Mutating an antibody Fv against a Clostridium DUF3168 protein

Target, a DUF3168 domain-containing protein from Clostridium: MDIIELVAESLEPLNLDVIYGWYDKNLNDTHITYLEFDNSEGEFANDEATTEEHYITVDLWTKDSSEVTILKKEIKRLLKLGGFFYQDGADQTEPQTDGSILFHITTRWLYEENL

Starting Fv: VH: EVQLVESGGGLVQPGGSLRLSCAASGFTFADRNMNWVRQAPGKGLEWVGEIIYKLGVWTTHYAESVKGRFTISRDDSKNSLYLQMNSLKTEDTAVYYCARISRGRIILGDGRYLIYPWGQGTTVTVSS VL: DIVMTQTPLSLSVTPGQPASISCKSSQSLLDSKGIEKLNWVLQKPGQSPQRLIYEASNRYSGVPDRFSGSGSGTDFTLKISRVEAEDVGVYYCMQLLGNITFGQGTKLEIK

Predicted complex (target, then binder):
């Protein structure tokens, strides 16, 4: 299973839309986006890479403030079980034109692939 | 590869009981939503029920035709899904499939949905 | 439970010709997100069901573009622009808005 499939598979138990890419304003409900934003070769032997490091952002988008804490914890739990290493995150709010507040929870992850 | 393998089917008399098993492999079974679907001979597909995980809570739902008689359970340590069938009727005669059916959209970078196959089915015959 | 009604229940098609299958639901399948919770699956002879169309109109990866889905609310259609021998089987519409229910199935055969 490739890394993108592994992120998606790890998050399936949330029963939410889990979508490669970025926020979609046409999704009026709670959803998850994910994206590989960087990768690099890690360790080398005989001038050939032996690992590849994958950097993934997994973002929660919701207008329901009551879901933020519990879903953030569950995202972390599921990705750790999937073999991802938590790096950092940010919790933000984004006012919408209709007066609602969009909560945007960023989590960033490292996955080391042995080549 | 992802596999779902049903077992435990057989011949049983009306009013009897039978327990079906579904062994999962090739994916992480723990916490995943699972479904039973059946198909009577020469008939279409009928959803039997589901067991759904959400935030530490398991919930089951059943089709009206089986509610109160069938019970879905699972053992994550054995990667197994179960269907306990009690008070069986001749109309319960069917091939029974286990299936992983996602309620959310799981969209990959190339626009594919993440796809989970159904099992091959196990046959239950309820006859005197 | 939401009742799904398919027509026709049987369809015999000359290879290369189009086919069309109708599915009607007893209530709107539009969810609170504005998404049609209607899928199509195909069961080929002797096989387990396989996924074909999601959310009324979107093909799963690997599904040929001769398959197309359309419709909204309570009325949905699956079309095959050019039927091929490998398309033989039973087609089901399937709703995921509530407890899952299927249409009766449409058996597609080659003349």
């Amino acid at each position: 299973m490739d890394i993108i499939e592994l992120v998606a598979e790890s998050l399936e138990p949330l029963n939410l839309d889990v979508i490669y890419g970025w926020y979609d304003k046409n999704l009026n409900d709670t959803h998850i986006t994910y994206l590989e934003f960087d990768n690099s070769e890690g360790e080398f032997a005989n001038d050939e890479a032996t690992t590849e490091e994958h950097y993934i952002t997994v973002d929660l988008w919701t207008k329901d403030s009551s879901e933020v804490t519990i879903l953030k914890k569950e995202i972390k739990r599921l990705l750790k079980l999937g073999g991802f290493f938590y790096q950092d995150g940010a919790d933000q709010t984004e006012p919408q034109t209709d007066g609602s507040i969009l909560f945007h929870i960023t989590t960033r992850w490292l996955y080391e692939e042995n080549l | 590869e992802v596999q779902l393998v049903e077992s435990g089917g057989g011949l049983v008399q009306p009013g009897g009981s039978l327990r079906l098993s579904c062994a999962a492999s090739g994916f992480t079974f723990a916490d995943r939503n699972m479904n039973w679907v059946r198909q009577a001979p020469g008939k279409g597909l009928e959803w039997v029920g589901e067991i759904i995980y959400k935030l530490g809570v398991w919930t089951t739902h059943y089709a009206e035709s089986v509610k109160g008689r069938f019970t879905i359970s699972r053992d994550d340590s054995k990667n197994s899904l179960y269907l306990q069938m009690n008070s069986l009727k001749t109309e319960d005669t069917a091939v029974y499939y286990c299936a992983r059916i996602s309620r959310g959209r799981i969209i990959l970078g190339d626009g594919r949905y993440l796809i989970y196959p159904w099992g091959q089915g196990t046959t239950v015959t309820v006859s005197s | 439970d939401i009742v799904m009604t398919q027509t026709p229940l049987s369809l015999s098609v000359t290879p290369g010709q189009p086919a069309s299958i109708s599915c009607k639901s007893s209530q709107s399948l539009l969810d609170s997100k504005g998404i049609e919770k209607l899928n199509w699956v195909l069961q080929k002879p002797g096989q387990s069901p396989q996924r074909l169309i999601y959310e009324a109109s979107n093909r799963y990866s690997g599904v040929p573009d001769r398959f197309s889905g359309s419709g909204s609310g309570t009325d949905f259609t699956l079309k095959i622009s050019r039927v091929e021998a490998e398309d033989v089987g039973v087609y089901y519409c399937m709703q995921l808005l509530g407890n899952i229910t299927f249409g009766q199935g449409t058996k597609l055969e080659i003349k």

Binder residues carry H: for the heavy chain or L: for the light chain, and target residues have no prefix. Numbering is sequential along each chain. All structures and binding outcomes here are computer predictions from a model, not measurements.

The site includes a helix bearing Glu5, Ala8, Glu9, Glu12 and Pro13, a loop from Asn15 to Asp17, and a strand from Val18 to Tyr20. CDR-H3 lies against the helix and pairs its backbone with the strand. CDR-H1 and CDR-H2 reach from the helix and loop to a second helical patch at Ile70, Glu74 and Arg77. The starting Fv is the first reference, and any variant that improves on the reference replaces it.

Q: H:Asp31 touches Pro13 and forms a salt bridge with Arg77, while H:Arg105 forms one with Asp17 and bonds to the Val18 backbone. Is H:Asp31Ile/H:Arg105His predicted to bind worse?

A: Yes, worse. H:Ile31 rests against Leu81, and H:His105 keeps the backbone bonds and hydrogen-bonds to Asp17. Both salt bridges disappear. A mostly neutral histidine probably suits Asp17 less well than arginine, though this variant cannot separate the two mutations.

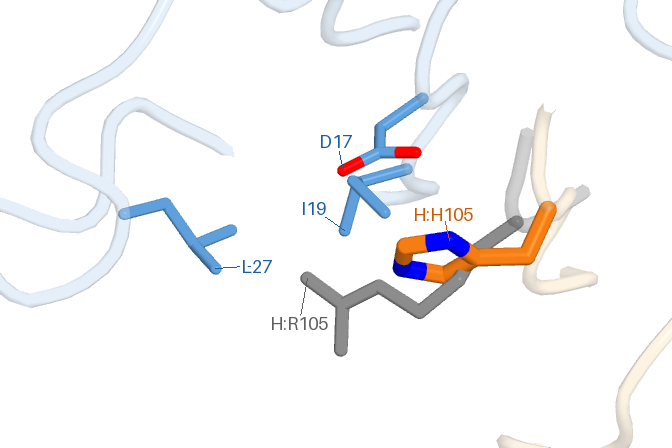
H:Arg105His beside Asp17, Ile19 and Leu27, with the old side chain gray, the new one orange and target residues blue. Throughout, dashed lines are the polar contacts of just the one model drawn; the text counts only contacts that most of the models share.

Q: H:Asn33 hydrogen-bonds to Asn15, and H:Tyr116 to Glu9. H:Ile107 touches Ile19 and bonds through its backbone to Val18, Tyr20 and Tyr34. Is H:Asn33His/H:Ile107Trp/H:Tyr116His a gain, a loss or neutral for predicted binding?

A: A loss. H:Trp107 preserves the strand pairing but loses the Tyr34 bond, H:His33 meets Asn15 without a hydrogen bond, and H:His116 only grazes Glu9 and Glu12. The bridge from H:Arg105 to Asp17 also goes, so several small losses may add up.

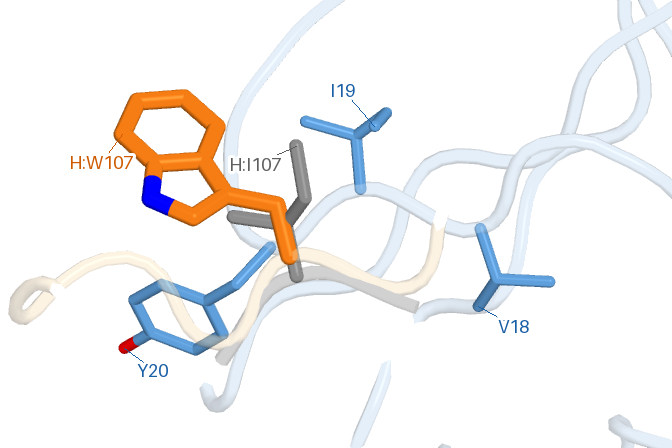
H:Ile107Trp beside Val18, Ile19 and Tyr20.

Q: H:Asp31 contacts Pro13 and Arg77, and H:Leu114 lies against Ala8 and Glu9. Does H:Asp31Asn/H:Leu114Ser raise predicted binding?

A: It doesn't; it lowers it sharply. The model cannot place this binder reliably, so no contacts explain the result. One possibility is that the small, polar serine removes nonpolar cover from the helix.

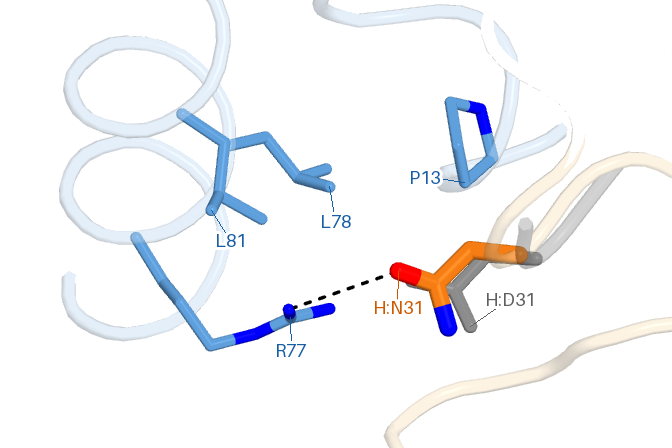
H:Asp31Asn with Pro13, Arg77, Leu78 and Leu81.

Q: H:Arg105 holds Asp17 and the Val18 backbone, and H:Leu108 leans on Glu5. Is H:Arg105Lys/H:Leu108Lys expected to bind worse?

A: Yes, worse. H:Lys105 still touches Asp17 but makes neither the salt bridge nor the backbone bonds, and H:Lys108 turns to Ile19. H:Ile107 also loses its bond to Val18. Positive charge alone seems insufficient on this acidic surface when the strand pairing loosens.

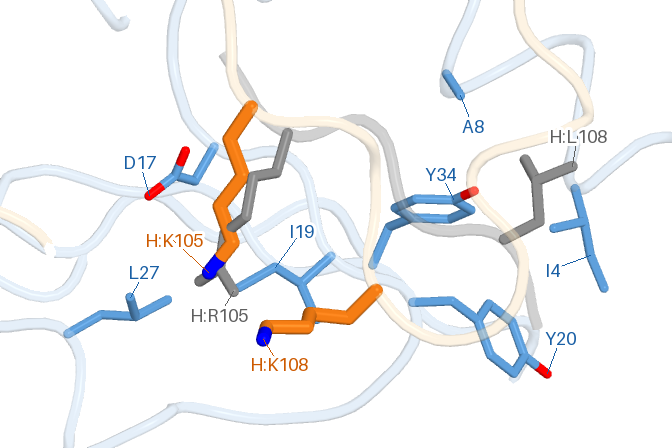
H:Arg105Lys/H:Leu108Lys with target residues including Ala8, Asp17, Ile19 and Tyr20.

Q: H:Ile106 sits among Ala8, Glu12 and Val18. Label H:Ile106Ser as gain, loss or neutral for modelled binding.

A: Loss. Serine scarcely reaches Ala8 and Val18, and neighbouring H:Arg105 loses its salt bridge and backbone bond to Asp17. The branched, nonpolar isoleucine likely fills the space between helix and strand and steadies the binder's loop.

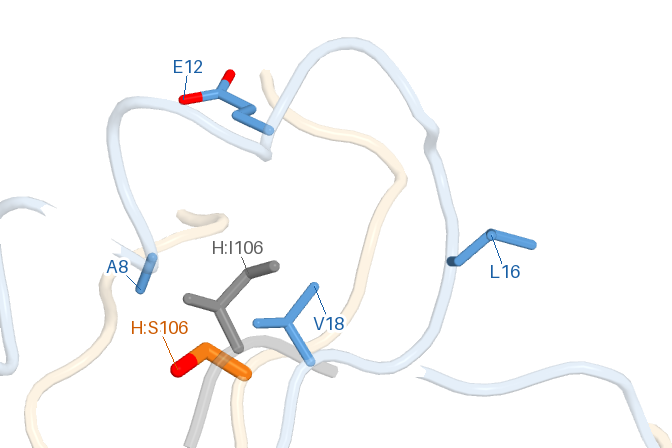
H:Ile106Ser among Ala8, Glu12, Leu16 and Val18.

Q: H:Tyr116, in CDR-H3, hydrogen-bonds to Glu9. Say whether H:Tyr116Phe raises predicted binding.

A: It does, and this variant becomes the reference. The ring, now lacking its hydroxyl, packs against Glu9, as does H:Arg100. Glu9 already has arginine partners, so packing along its side chain may be worth more than another hydrogen bond.

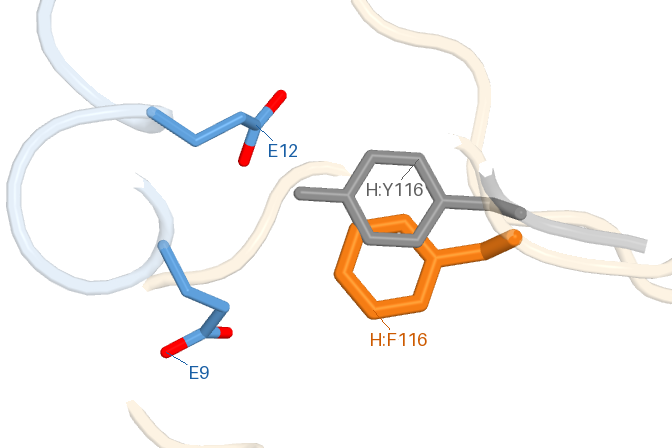
H:Tyr116Phe beside Glu9 and Glu12.

Q: H:Thr28, in CDR-H1, just brushes Glu9 and Leu81. Is H:Thr28Ile predicted to bind worse?

A: No, about equally, so the reference stays. Isoleucine comes near Leu6, Glu9, Leu81 and Gly82, apparently too loosely to matter.

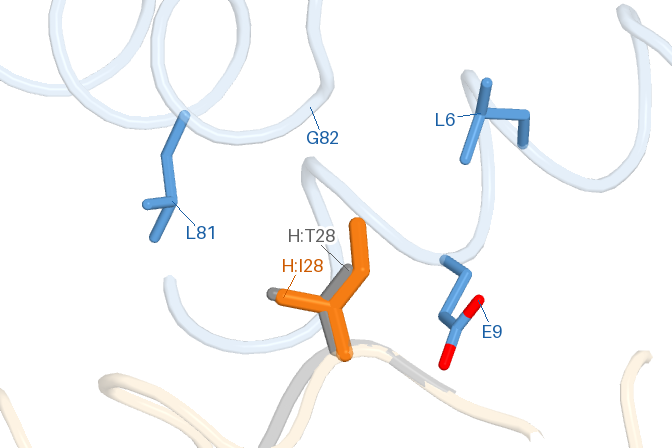
H:Thr28Ile with Leu6, Glu9, Leu81 and Gly82.

Q: H:Asp31 forms a salt bridge with Arg77. Is H:Asp31Leu a gain, a loss or neutral for computed binding?

A: Neutral, and it is not kept. Leucine settles against Pro13, Leu78 and Leu81, and this nonpolar contact plausibly offsets the lost charge pair.

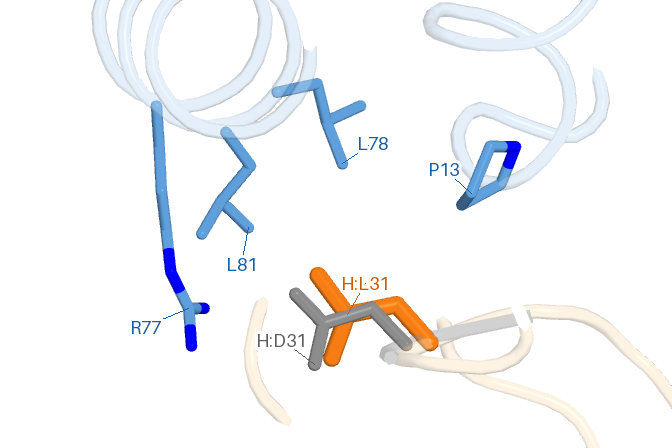
H:Asp31Leu with Pro13, Arg77, Leu78 and Leu81.

Q: With H:Asp31 still paired to Arg77 in the reference, does H:Asp31Ile alone raise predicted binding?

A: It doesn't; the prediction is flat, and aspartate stays. Isoleucine reaches the same three residues as leucine, apparently making the same trade. This points to H:Arg105His as the likelier cost in the first variant, although the reference has since changed.

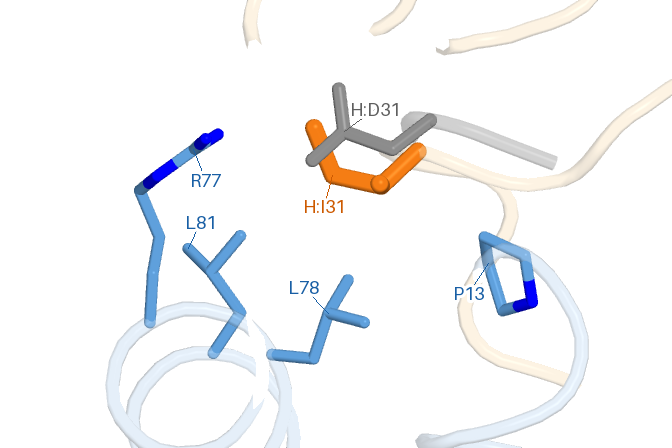
H:Asp31Ile with Pro13, Arg77, Leu78 and Leu81.

Q: H:Gly26 lightly contacts Met1, H:Gly104 skims Asn15, Leu16 and Asp17, and H:Leu108 rests on Glu5. Is H:Gly26Tyr/H:Gly104Arg/H:Leu108Phe expected to bind worse?

A: Yes, far worse. H:Tyr26 finds no lasting contact, H:Arg104 hardly engages Leu16 and Asp17, and H:Phe108 spreads over Ile4, Glu5 and Ala8. These contacts do not explain so large a drop, and no single mutation can be blamed.

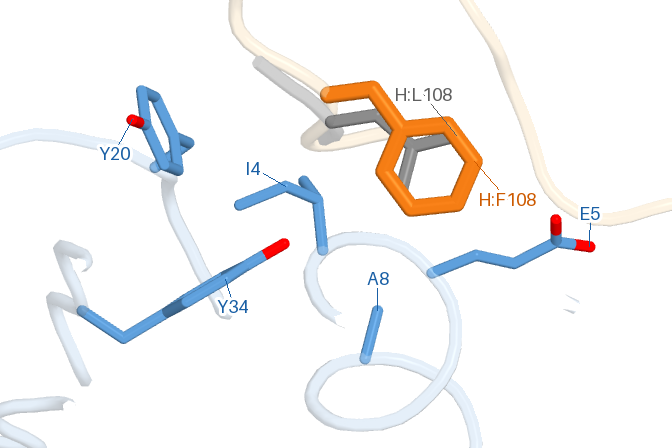
H:Leu108Phe with Ile4, Glu5, Ala8, Tyr20 and Tyr34.

Q: H:Gly104 only skims the loop from Asn15 to Asp17, and H:Tyr113 has no stable target contact. Label H:Gly104Phe/H:Tyr113Glu as gain, loss or neutral for predicted binding.

A: A large gain, and both mutations enter the reference. H:Phe104 lies against Asn15 and Leu16, while H:Tyr53 gains hydrogen bonds to Asn15 and Glu74. The ring probably covers surface that glycine leaves open and arginine fails to engage. H:Glu113 makes no stable contact, but an indirect contribution cannot be excluded.

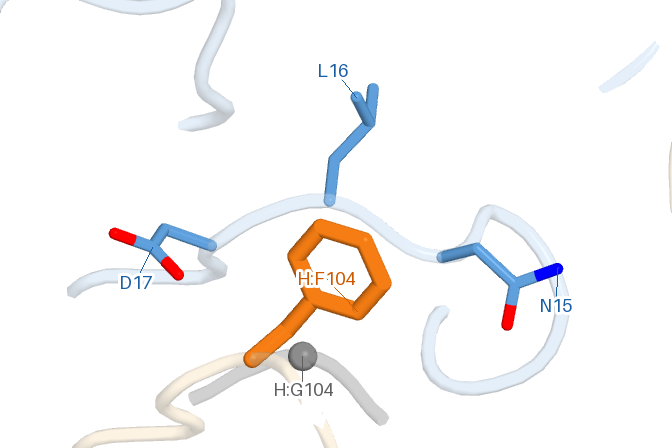
H:Gly104Phe beside Asn15, Leu16 and Asp17.

Q: H:Asn33, in CDR-H1, hydrogen-bonds to Asn15. Say whether H:Asn33Gln raises modelled binding.

A: It doesn't; the prediction is about level, and the reference stands. The longer amide bonds to Glu12 instead, which looks like an even exchange.

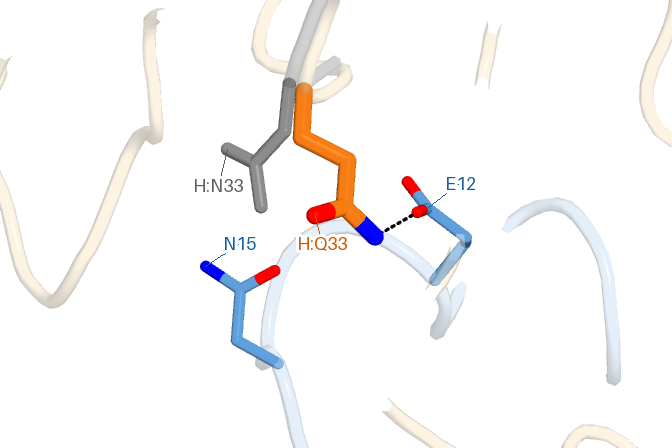
H:Asn33Gln with Glu12 and Asn15.

Q: H:Thr28 grazes Glu9, while H:Val57 and H:Trp58 in CDR-H2 have no lasting target contact. Is H:Thr28Ile/H:Val57Ile/H:Trp58Phe predicted to bind worse?

A: No, better, and all three are carried forward. H:Ile28 now packs against Glu9 and H:Ile106 against Val18, while H:Ile57 and H:Phe58 stay off the interface. Since H:Thr28Ile alone is neutral in an earlier reference, the gain may depend on the changed background or on indirect effects from CDR-H2.

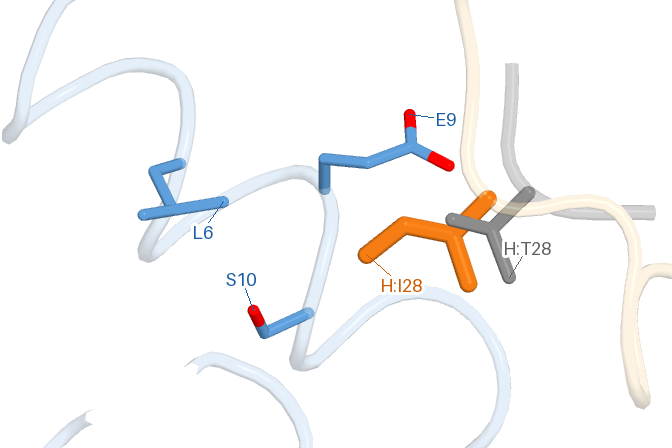
H:Thr28Ile with Leu6, Glu9 and Ser10.

Q: H:Gly109, in CDR-H3, makes faint contact with Ile4, Tyr20 and Tyr34. Is H:Gly109Pro a gain, a loss or neutral for predicted binding?

A: Neutral, so glycine stays. Proline fits against Ile4 and Tyr20, and H:Arg112 gains a salt bridge to Asp2. However, H:Arg105 loses its bridge to Asp17 and H:Ile106 its packing against Ala8, so the changes may cancel.

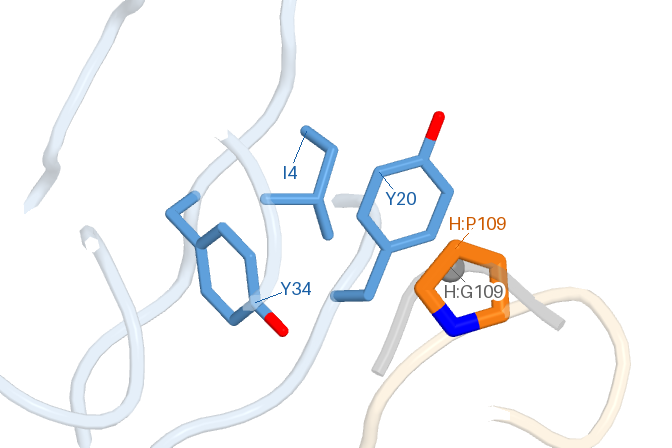
H:Gly109Pro with Ile4, Tyr20 and Tyr34.

The best design overall carries H:Thr28Ile/H:Val57Ile/H:Trp58Phe/H:Gly104Phe/H:Tyr113Glu/H:Tyr116Phe. Its interface is confidently modelled, and it is predicted to bind far better than the start.

Final Fv: VH: EVQLVESGGGLVQPGGSLRLSCAASGFIFADRNMNWVRQAPGKGLEWVGEIIYKLGIFTTHYAESVKGRFTISRDDSKNSLYLQMNSLKTEDTAVYYCARISRFRIILGDGRELIFPWGQGTTVTVSS VL: DIVMTQTPLSLSVTPGQPASISCKSSQSLLDSKGIEKLNWVLQKPGQSPQRLIYEASNRYSGVPDRFSGSGSGTDFTLKISRVEAEDVGVYYCMQLLGNITFGQGTKLEIK

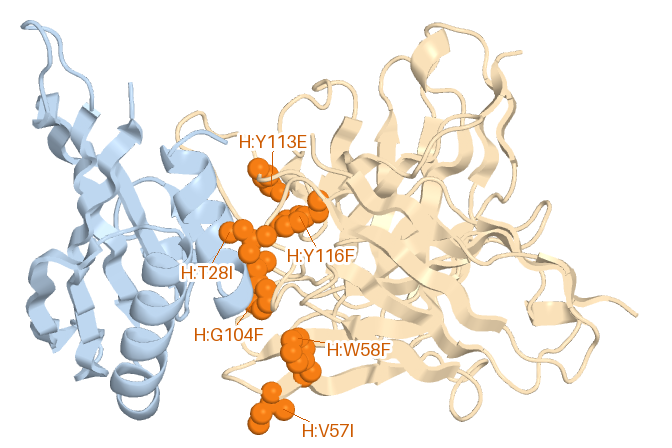
The final complex, with the target pale blue, the binder pale orange and side chains that differ from the start as orange spheres.

The predictions favor a binder whose CDR-H3 pairs with Val18 and Tyr20 through the backbones of H:Arg105 and H:Ile107. Around that pairing they favor nonpolar side chains: H:Ile106 between helix and strand, H:Phe116 on the helix and, judging from combined mutations, H:Phe104 over Asn15 and Leu16, with leucines at H:108 and H:114. Arginines meet the acidic residues, H:Arg32 and H:Arg100 at Glu9 and Glu12, and H:Arg105 at Asp17. H:Tyr53 and H:Leu55 cover the second helical patch. There is latitude at H:31, which accepts aspartate, leucine or isoleucine, and at H:33, which accepts either amide.

The clearest change to avoid is a small polar residue at H:106. The predictions also disfavor the combinations that replace H:Arg105, put serine at H:114, bring histidines to H:33 and H:116 with tryptophan at H:107, or join arginine at H:104 with aromatics at H:26 and H:108, though none isolates a culprit. Overall, they favor adding close nonpolar packing while keeping the strand pairing and the arginine contacts intact.